# Editing an antibody Fv against bacterial KhpA

A lone tryptophan, on a strand beside a helical face, was the landmark of this site on KhpA, a bacterial RNA-binding protein. Every structure and binding outcome here came from computation, not experiment.

Target: MKDFIDFLVKKIVKNPDAVSIDETSEGTNFMFLISVDPTDMGLLIGKEGRTINSIRTLAKARAVKENIWVDVNVKETQV

Starting Fv: VH: QVQLVESGGGVVQPGRSLRLSCAASGFTFSDYVMHWVRQAPGKGLEWVAVIMNDGSNKYYTDSVKGRFTISRDNSKNTLYLQMNTLRAEDTAVYYCARHIYILLLELGSIVDVWGKGTTVTVSS VL: DIQMTQSPSSLSASVGDRVTITCRASQSRGKDLNWYQQKPGKAPKLLIYAASTLQSGVPSRFSGSGSGTDFTLTISSLQPEDFATYYCQQDWLGRLTFGGGTKVEIK

A model of the two together, with the target as the first chain:
């Protein structure tokens, strides 16, 4: 899953080397936090959140096949 | 045509058990994520539990963990909720709900079909 | 965990009024937000999905807007059959989260 999300994000952004995917898990629940260069945030989110929502949808489709629950989110600039 | 019908509600004393059933018809039951959602009298909607398409993966709200078990029998098109060690705060109308978990054309998901509910009253 | 803050918790309005209900999610979910109508003694009914798409058979006086964390349900001209409780809803890790509800009452 992590490598799949990483692949999708790197195809979207201008700075693929700044992409990182942080994975946290609890049982069969997997949470992925996407970090990108701040200048790529608009590309990652997309108009009305359509791009990030597409990534979530594809991750959910794969999660059903892997019998896991997933969440995909974007790291905000604040800690 | 698409229909969910809950049954098995009733009046029980605290500490007792009930098993709820939800009969599905008019669709391919095994293609859908299924939920139980409850509503206490005069209160809002509270999600209770979810079960994945093949029954292999389940999740529960914290207040029912260890007491309630969601299950499904895809050969009988039936969803179940086993409720053990019932408490007064479990008093509610229990709804069975169908989840289109992957809504590709709209890039989202919806809970589109609800049963009429079955009432569980836990009182001494 | 997703927290859904819905406001107001109740409102009184007259037939013909424009009604606005808001929902705020604790995390950005893009357009993945749904609105439900529930009348007393009835199951919830889906009105709007994907923030702004009307469910089949829902009157055009209902509209939804927003993305990310802030979402709005609008009834452009309130009708007698619209007096009900409205809920926003999102899913996270297979679990559903509902707003606290907004009861729309006759003034």
């Amino acid at each position: 899953m992590k490598d799949f999300i990483d692949f999708l994000v790197k195809k979207i952004v201008k700075n693929p080397d700044a992409v990182s995917i942080d994975e946290t898990s609890e049982g069969t629940n997997f949470m992925f936090l996407i970090s990108v260069d701040p200048t790529d945030m608009g590309l990652l989110i997309g108009k009305e959140g359509r791009t990030i929502n597409s990534i979530r949808t594809l991750a959910k489709a794969r999660a059903v096949k892997e019998n896991i629950w997933v969440d995909v989110n974007v790291k905000e600039t604040q800690v | 045509q698409v229909q969910l019908v809950e049954s098995g509600g009733g009046v029980v004393q605290p500490g007792r058990s009930l098993r709820l059933s939800c009969a599905a018809s008019g669709f391919t039951f095994s293609d859908y994520v299924m939920h139980w959602v409850r509503q206490a009298p005069g209160k809002g909607l509270e999600w209770v539990a979810v079960i994945m398409n093949d029954g292999s993966n389940k999740y529960y709200t914290d207040s029912v963990k260890g007491r309630f078990t969601i299950s499904r029998d895809n050969s009988k098109n039936t969803l179940y909720l086993q409720m053990n060690t019932l408490r007064a705060e479990d008093t509610a109308v229990y709804y069975c709900a169908r989840h289109i978990y992957i809504l590709l054309l709209e890039l989202g998901s919806i809970v589109d079909v609800w049963g009429k509910g079955t009432t569980v009253t836990v009182s001494s | 965990d997703i927290q859904m803050t819905q406001s107001p918790s109740s409102l009184s309005a007259s037939v013909g009024d424009r009604v606005t209900i808001t929902c705020r999610a604790s995390q950005s979910r893009g357009k993945d937000l749904n609105w439900y109508q529930q009348k007393p003694g009835k199951a919830p009914k889906l009105l709007i999905y994907a923030a702004s798409t009307l469910q089949s058979g829902v009157p055009s006086r209902f509209s939804g807007s927003g993305s990310g964390t802030d979402f709005t349900l609008t009834i452009s001209s309130l009708q007698p059959e619209d007096f009900a409780t409205y809920y926003c809803q999102q899913d996270w890790l297979g679990r559903l989260t509902f707003g606290g509800g907004t009861k729309v009452e006759i003034k």

HC and LC mark the binder's heavy and light chains, each numbered sequentially; unprefixed residues are the target's. Initially, CDR-H2 sat against that tryptophan, W69, CDR-H3 lay along the helix around K60, CDR-L1 faced E48 and R56, and CDR-L3 covered the strands. Each variant was built on the reference, the best design so far.

## 1. LC R29Q and LC D32T

In CDR-L1, LC R29 formed a salt bridge with D71 near the like-charged R56, while LC D32 grazed N53 and K60. After these edits, predicted affinity was far lower.

The variant had no reliable pose to inspect. Removing charges that complemented D71 and K60 may have hurt, but their effects could not be separated.

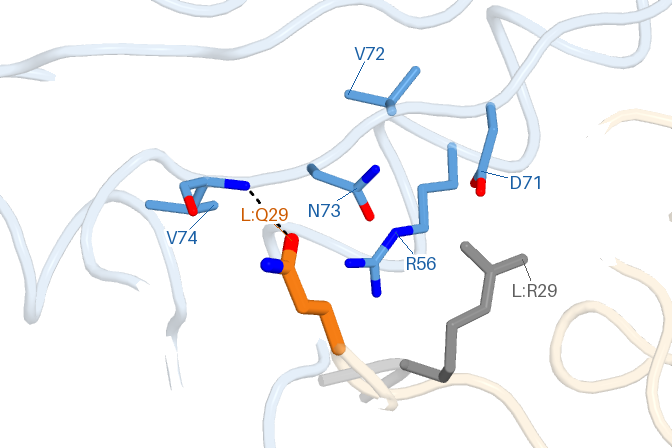
LC R29Q near target R56, D71 and N73, with the old side chain gray, the new one orange and target residues blue. These views use one predicted model apiece and draw its polar contacts as dashes; the text goes by what most predictions agree on, which may be fewer bonds.

## 2. HC I102F and LC R29N

HC I102 in CDR-H3 packed against K60 and A61, and LC R29 paired with D71. The variant's status was diminished predicted affinity versus the reference.

Again the pose was uncertain. Losing the salt bridge was a suspect shared with variant 1, though phenylalanine might also have crowded the helix.

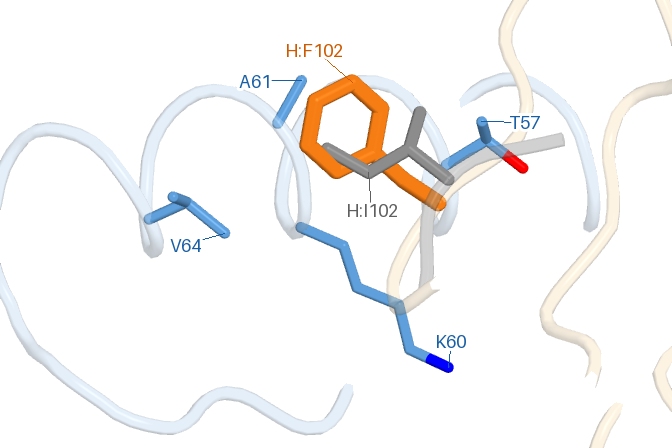
HC I102F beside target T57, K60, A61 and V64.

## 3. HC Y101F and LC G94R

HC Y101 rested on K60, V64 and W69, with a backbone hydrogen bond to K60. LC G94 in CDR-L3 only brushed W69. With both edits, affinity was expected to fall sharply.

No dependable pose emerged. Squeezing arginine into a glycine's space seemed more disruptive than deleting a hydroxyl, but neither was tested alone.

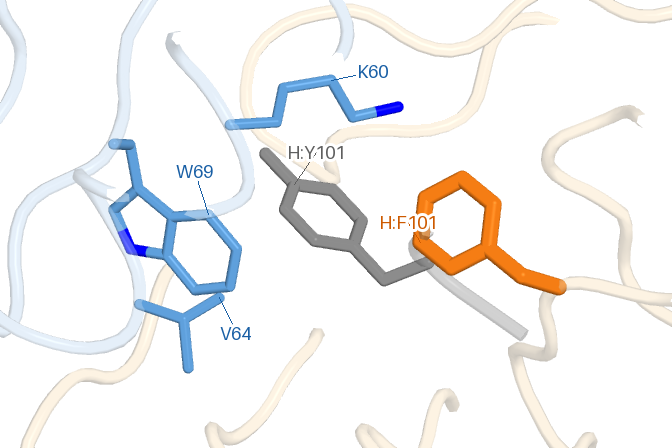
HC Y101F, laid onto the earlier design's pose, with target K60, V64 and W69.

## 4. LC G30I

LC G30 in CDR-L1 made only glancing contact with E48, G49 and R56. After the edit, modelled affinity was higher, and this became the reference.

LC I30 packed against I45 and V74, and its backbone hydrogen-bonded to R56. Covering hydrophobic surface that glycine could not reach probably outweighed the hydrogen bonds lost from HC Y101 and LC W92.

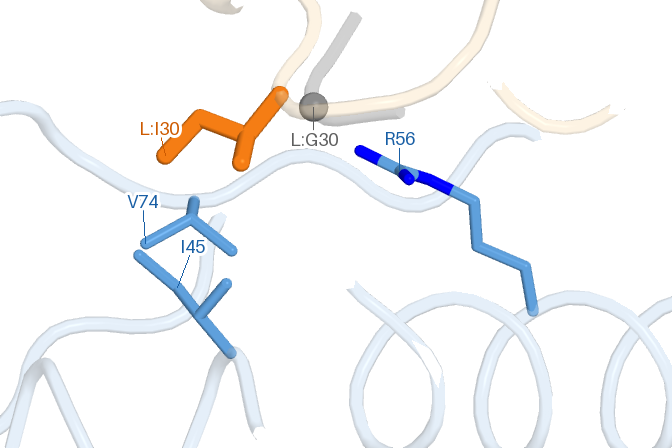
LC G30I with target I45, R56 and V74, the old binder laid onto the new pose.

## 5. HC Y59V and HC S109L

HC Y59 in CDR-H2 hydrogen-bonded to N29 and packed on N29 and W69. HC S109 in CDR-H3 skimmed T57 and K60. Predicted affinity improved over the reference, and both edits were carried forward.

HC V59 kept only the W69 contact, while HC L109 packed against T57 and K60. The added helix packing may have helped, but neither edit could claim the gain alone.

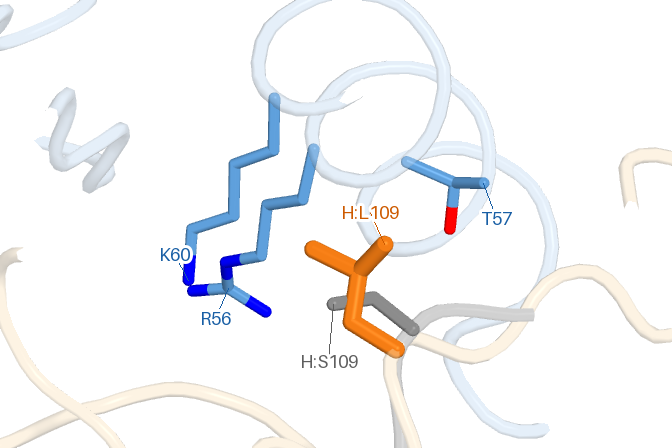
HC S109L next to target R56, T57 and K60.

## 6. HC N53L and HC L109S

HC N53 in CDR-H2 hardly reached V64, and HC L109, here reverted to serine, lay against T57 and K60. With this pair, computed affinity rose, giving a new reference.

HC L53 and HC V33 now packed on V64, and HC L107 gained contacts with N53 and S54. HC S109 gave up its packing, and LC K31 lost its E48 salt bridge. Better burial of hydrophobic V64 was a plausible explanation; leucine at HC 109 was evidently dispensable in this combination.

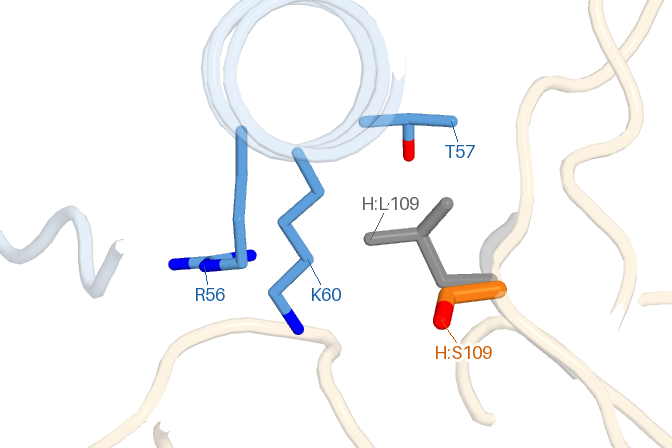
HC L109S next to target R56, T57 and K60.

## 7. HC L103T and LC G94W

HC L103 in CDR-H3 packed against A61, and LC G94 sat at the edge of W69. After these edits, predicted affinity was much lower.

HC T103 moved to L58, and LC W94 spread over N29, F30 and W69 through D71. Meanwhile, the HC E106 salt bridge to R50 and the LC I30 hydrogen bond to R56 disappeared. The bulky ring may have gained strand contacts at the helical face's expense.

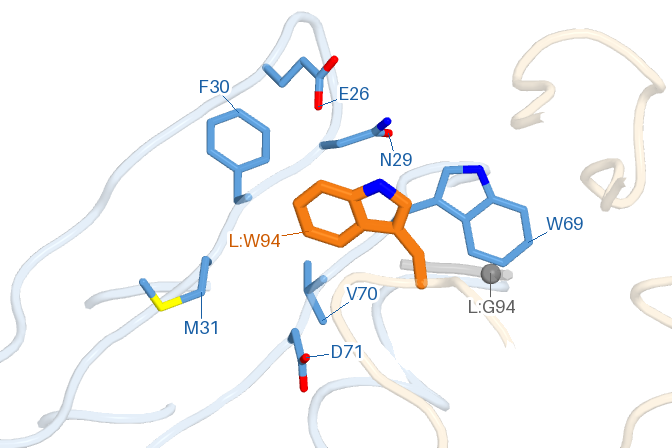
LC G94W among target N29, F30, W69, V70 and D71.

## 8. HC L107I

HC L107 in CDR-H3 lay across S54, T57 and L58, its backbone hydrogen-bonded to N53. The modelled result was diminished affinity versus the reference.

HC I107 kept S54 and T57 but lost L58 and the hydrogen bond, and the HC E106 salt bridge broke too. Branching next to the backbone probably fitted this stretch of helix poorly.

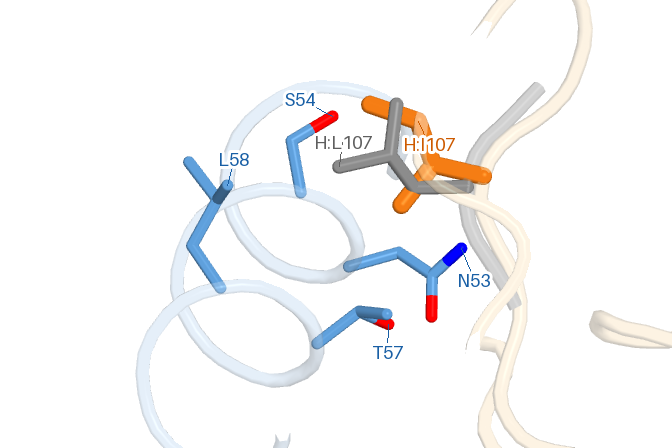
HC L107I against target N53, S54, T57 and L58.

## 9. HC G108V and LC L93F

HC G108 in CDR-H3 grazed T57, while LC L93 in CDR-L3 covered N29, M31 and W69 through D71. Carrying both edits, the binder was predicted to lose much of its affinity.

HC V108 found no stable contact, and LC F93 touched the same residues as leucine. The pose shifted, with CDR-H2 losing some packing on V64 and rearranging around N67. Extra bulk at either position could have caused this.

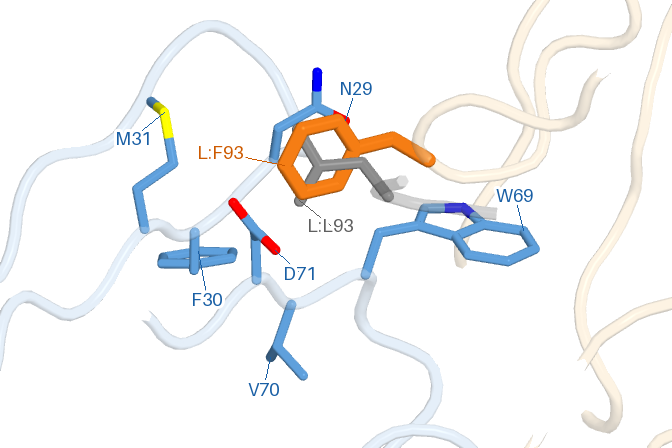
LC L93F over target N29, M31, W69, V70 and D71.

## 10. LC I30G

LC I30, here returned to glycine, packed against I45 and I52 and hydrogen-bonded through its backbone to R56. After the reversion, computed affinity was lower.

Glycine held no lasting contact, and a regained salt bridge from LC K31 to E48 did not compensate. Together with variant 4, this supported a hydrophobic side chain here.

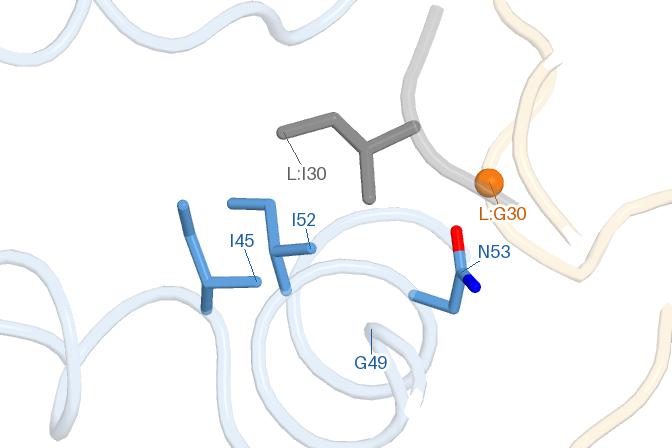
LC I30G near target I45, G49, I52 and N53.

## 11. LC K31N

LC K31 in CDR-L1 packed on E48 and G49 and hydrogen-bonded to the E48 backbone. Predicted affinity was roughly retained, and the reference stayed.

LC N31 preserved the hydrogen bond and the G49 contact, suggesting that a polar group sufficed without a positive charge.

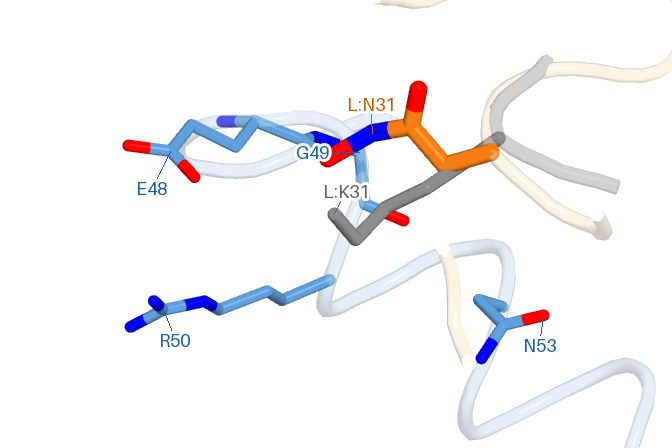
LC K31N beside target E48, G49, R50 and N53.

## 12. HC L107M

HC L107 still spanned S54, T57 and L58 and bonded to N53. With methionine there, affinity was expected to rise, and the variant became the reference.

The contact partners were unchanged, so they did not explain the gain. A flexible, unbranched chain may have settled more comfortably against the helix, consistent with the isoleucine result.

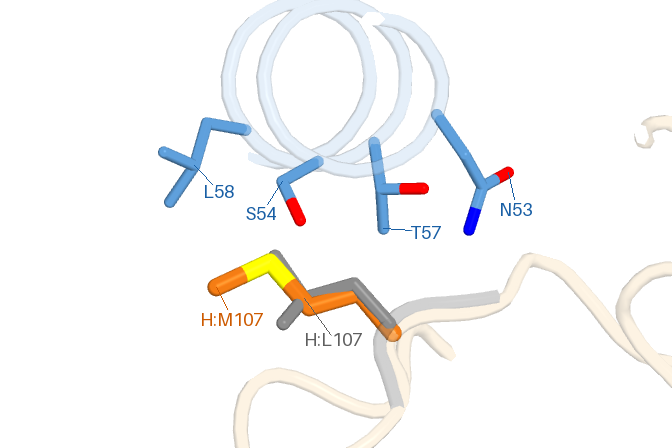
HC L107M against target N53, S54, T57 and L58.

## 13. HC G108T and LC D32E

HC G108 scarcely met T57, while LC D32 packed on R56 and formed a salt bridge with K60. After these edits, modelled affinity was lower.

HC T108 added a backbone hydrogen bond to T57, and LC E32 kept the salt bridge but left R56. The backbone bonds from HC M107 to N53 and LC I30 to R56 were lost, suggesting that the larger side chains had nudged their neighbours out of place.

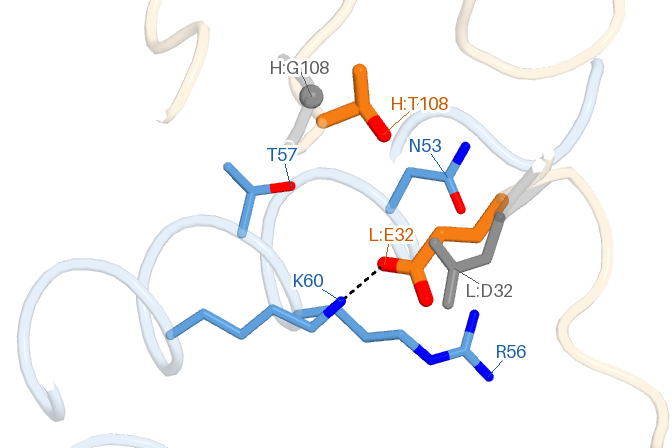
LC D32E and HC G108T around target N53, R56, T57 and K60.

## 14. HC M107Y and LC G94W

HC M107 lay along the helix from N53 to L58, and LC G94 lightly touched W69. Predicted affinity was greatly diminished versus the reference.

HC Y107 kept methionine's contacts, and LC W94 reached K60, V64, W69 and V70, but the LC D32 salt bridge to K60 vanished. Every variant enlarging LC G94 fared far worse, which implicated crowding there, although each carried a second edit.

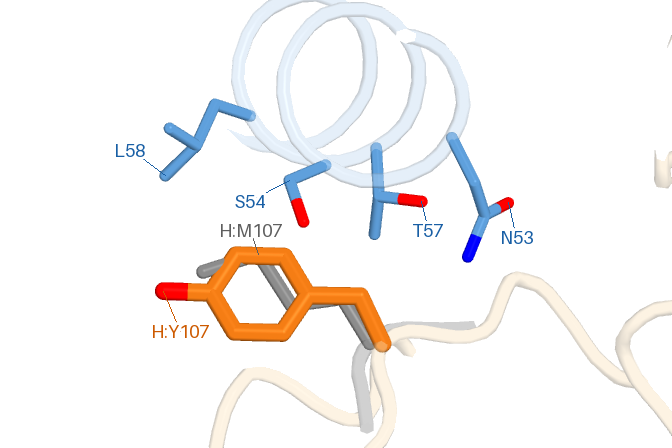
HC M107Y against target N53, S54, T57 and L58.

## 15. HC D54L and HC Y101H

HC D54 in CDR-H2 just brushed N67, while HC Y101 packed against K60, A61 and V64. With both edits, computed affinity fell steeply.

Neither new residue held a consistent contact, and HC M52 and HC L103 lost packing on N67 and A61, respectively. The smaller, more polar histidine probably covered the helix poorly, though HC D54L may have contributed.

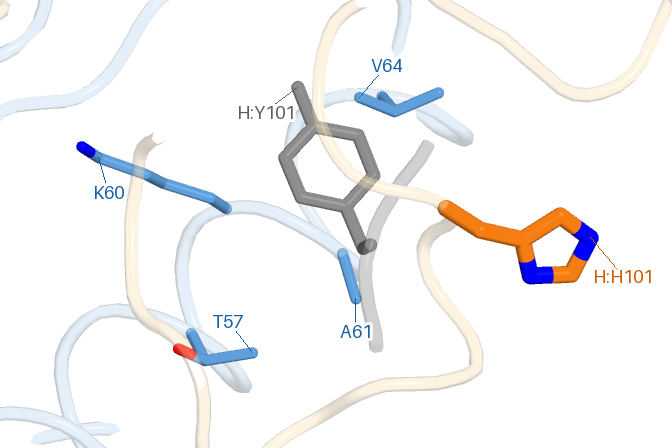
HC Y101H near target T57, K60, A61 and V64.

## What KhpA wanted from a binder

The best design was variant 12, carrying HC N53L, HC Y59V, HC L107M and LC G30I. Its interface was modelled confidently, and its predicted affinity was far above the starting design's.

Final Fv: VH: QVQLVESGGGVVQPGRSLRLSCAASGFTFSDYVMHWVRQAPGKGLEWVAVIMLDGSNKVYTDSVKGRFTISRDNSKNTLYLQMNTLRAEDTAVYYCARHIYILLLEMGSIVDVWGKGTTVTVSS VL: DIQMTQSPSSLSASVGDRVTITCRASQSRIKDLNWYQQKPGKAPKLLIYAASTLQSGVPSRFSGSGSGTDFTLTISSLQPEDFATYYCQQDWLGRLTFGGGTKVEIK

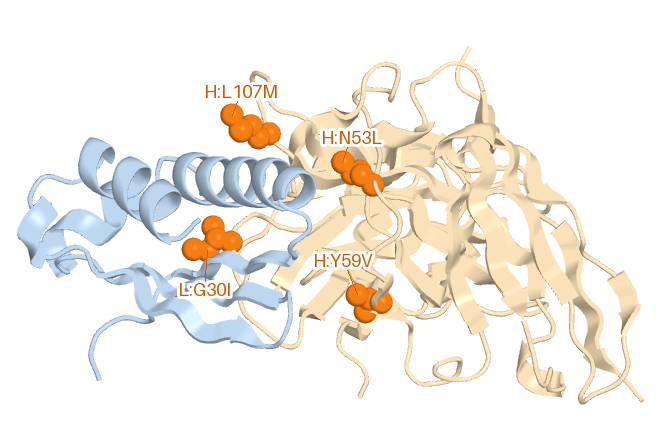
The final complex, with the target pale blue, the binder pale orange and side chains that differ from the start as orange spheres.

The predictions favored hydrophobic side chains fitted to particular patches. Single edits supported isoleucine at LC 30 against I45 and I52, and methionine at HC 107 along S54, T57 and L58. Less directly, they favored HC L53 and HC Y101 over V64, with HC V33, V50, M52 and V59 and LC L93 surrounding W69.

The preferred model also paired LC R29 with D71, LC D32 and LC D91 with K60, and HC E106 with R50. LC 31 accepted either lysine or asparagine.

The predictions argued against glycine at LC 30 and isoleucine at HC 107. From paired edits only, they also discouraged neutralizing LC R29, replacing HC Y101, or enlarging the glycines at LC 94 and HC 108, where extra contacts came with losses elsewhere.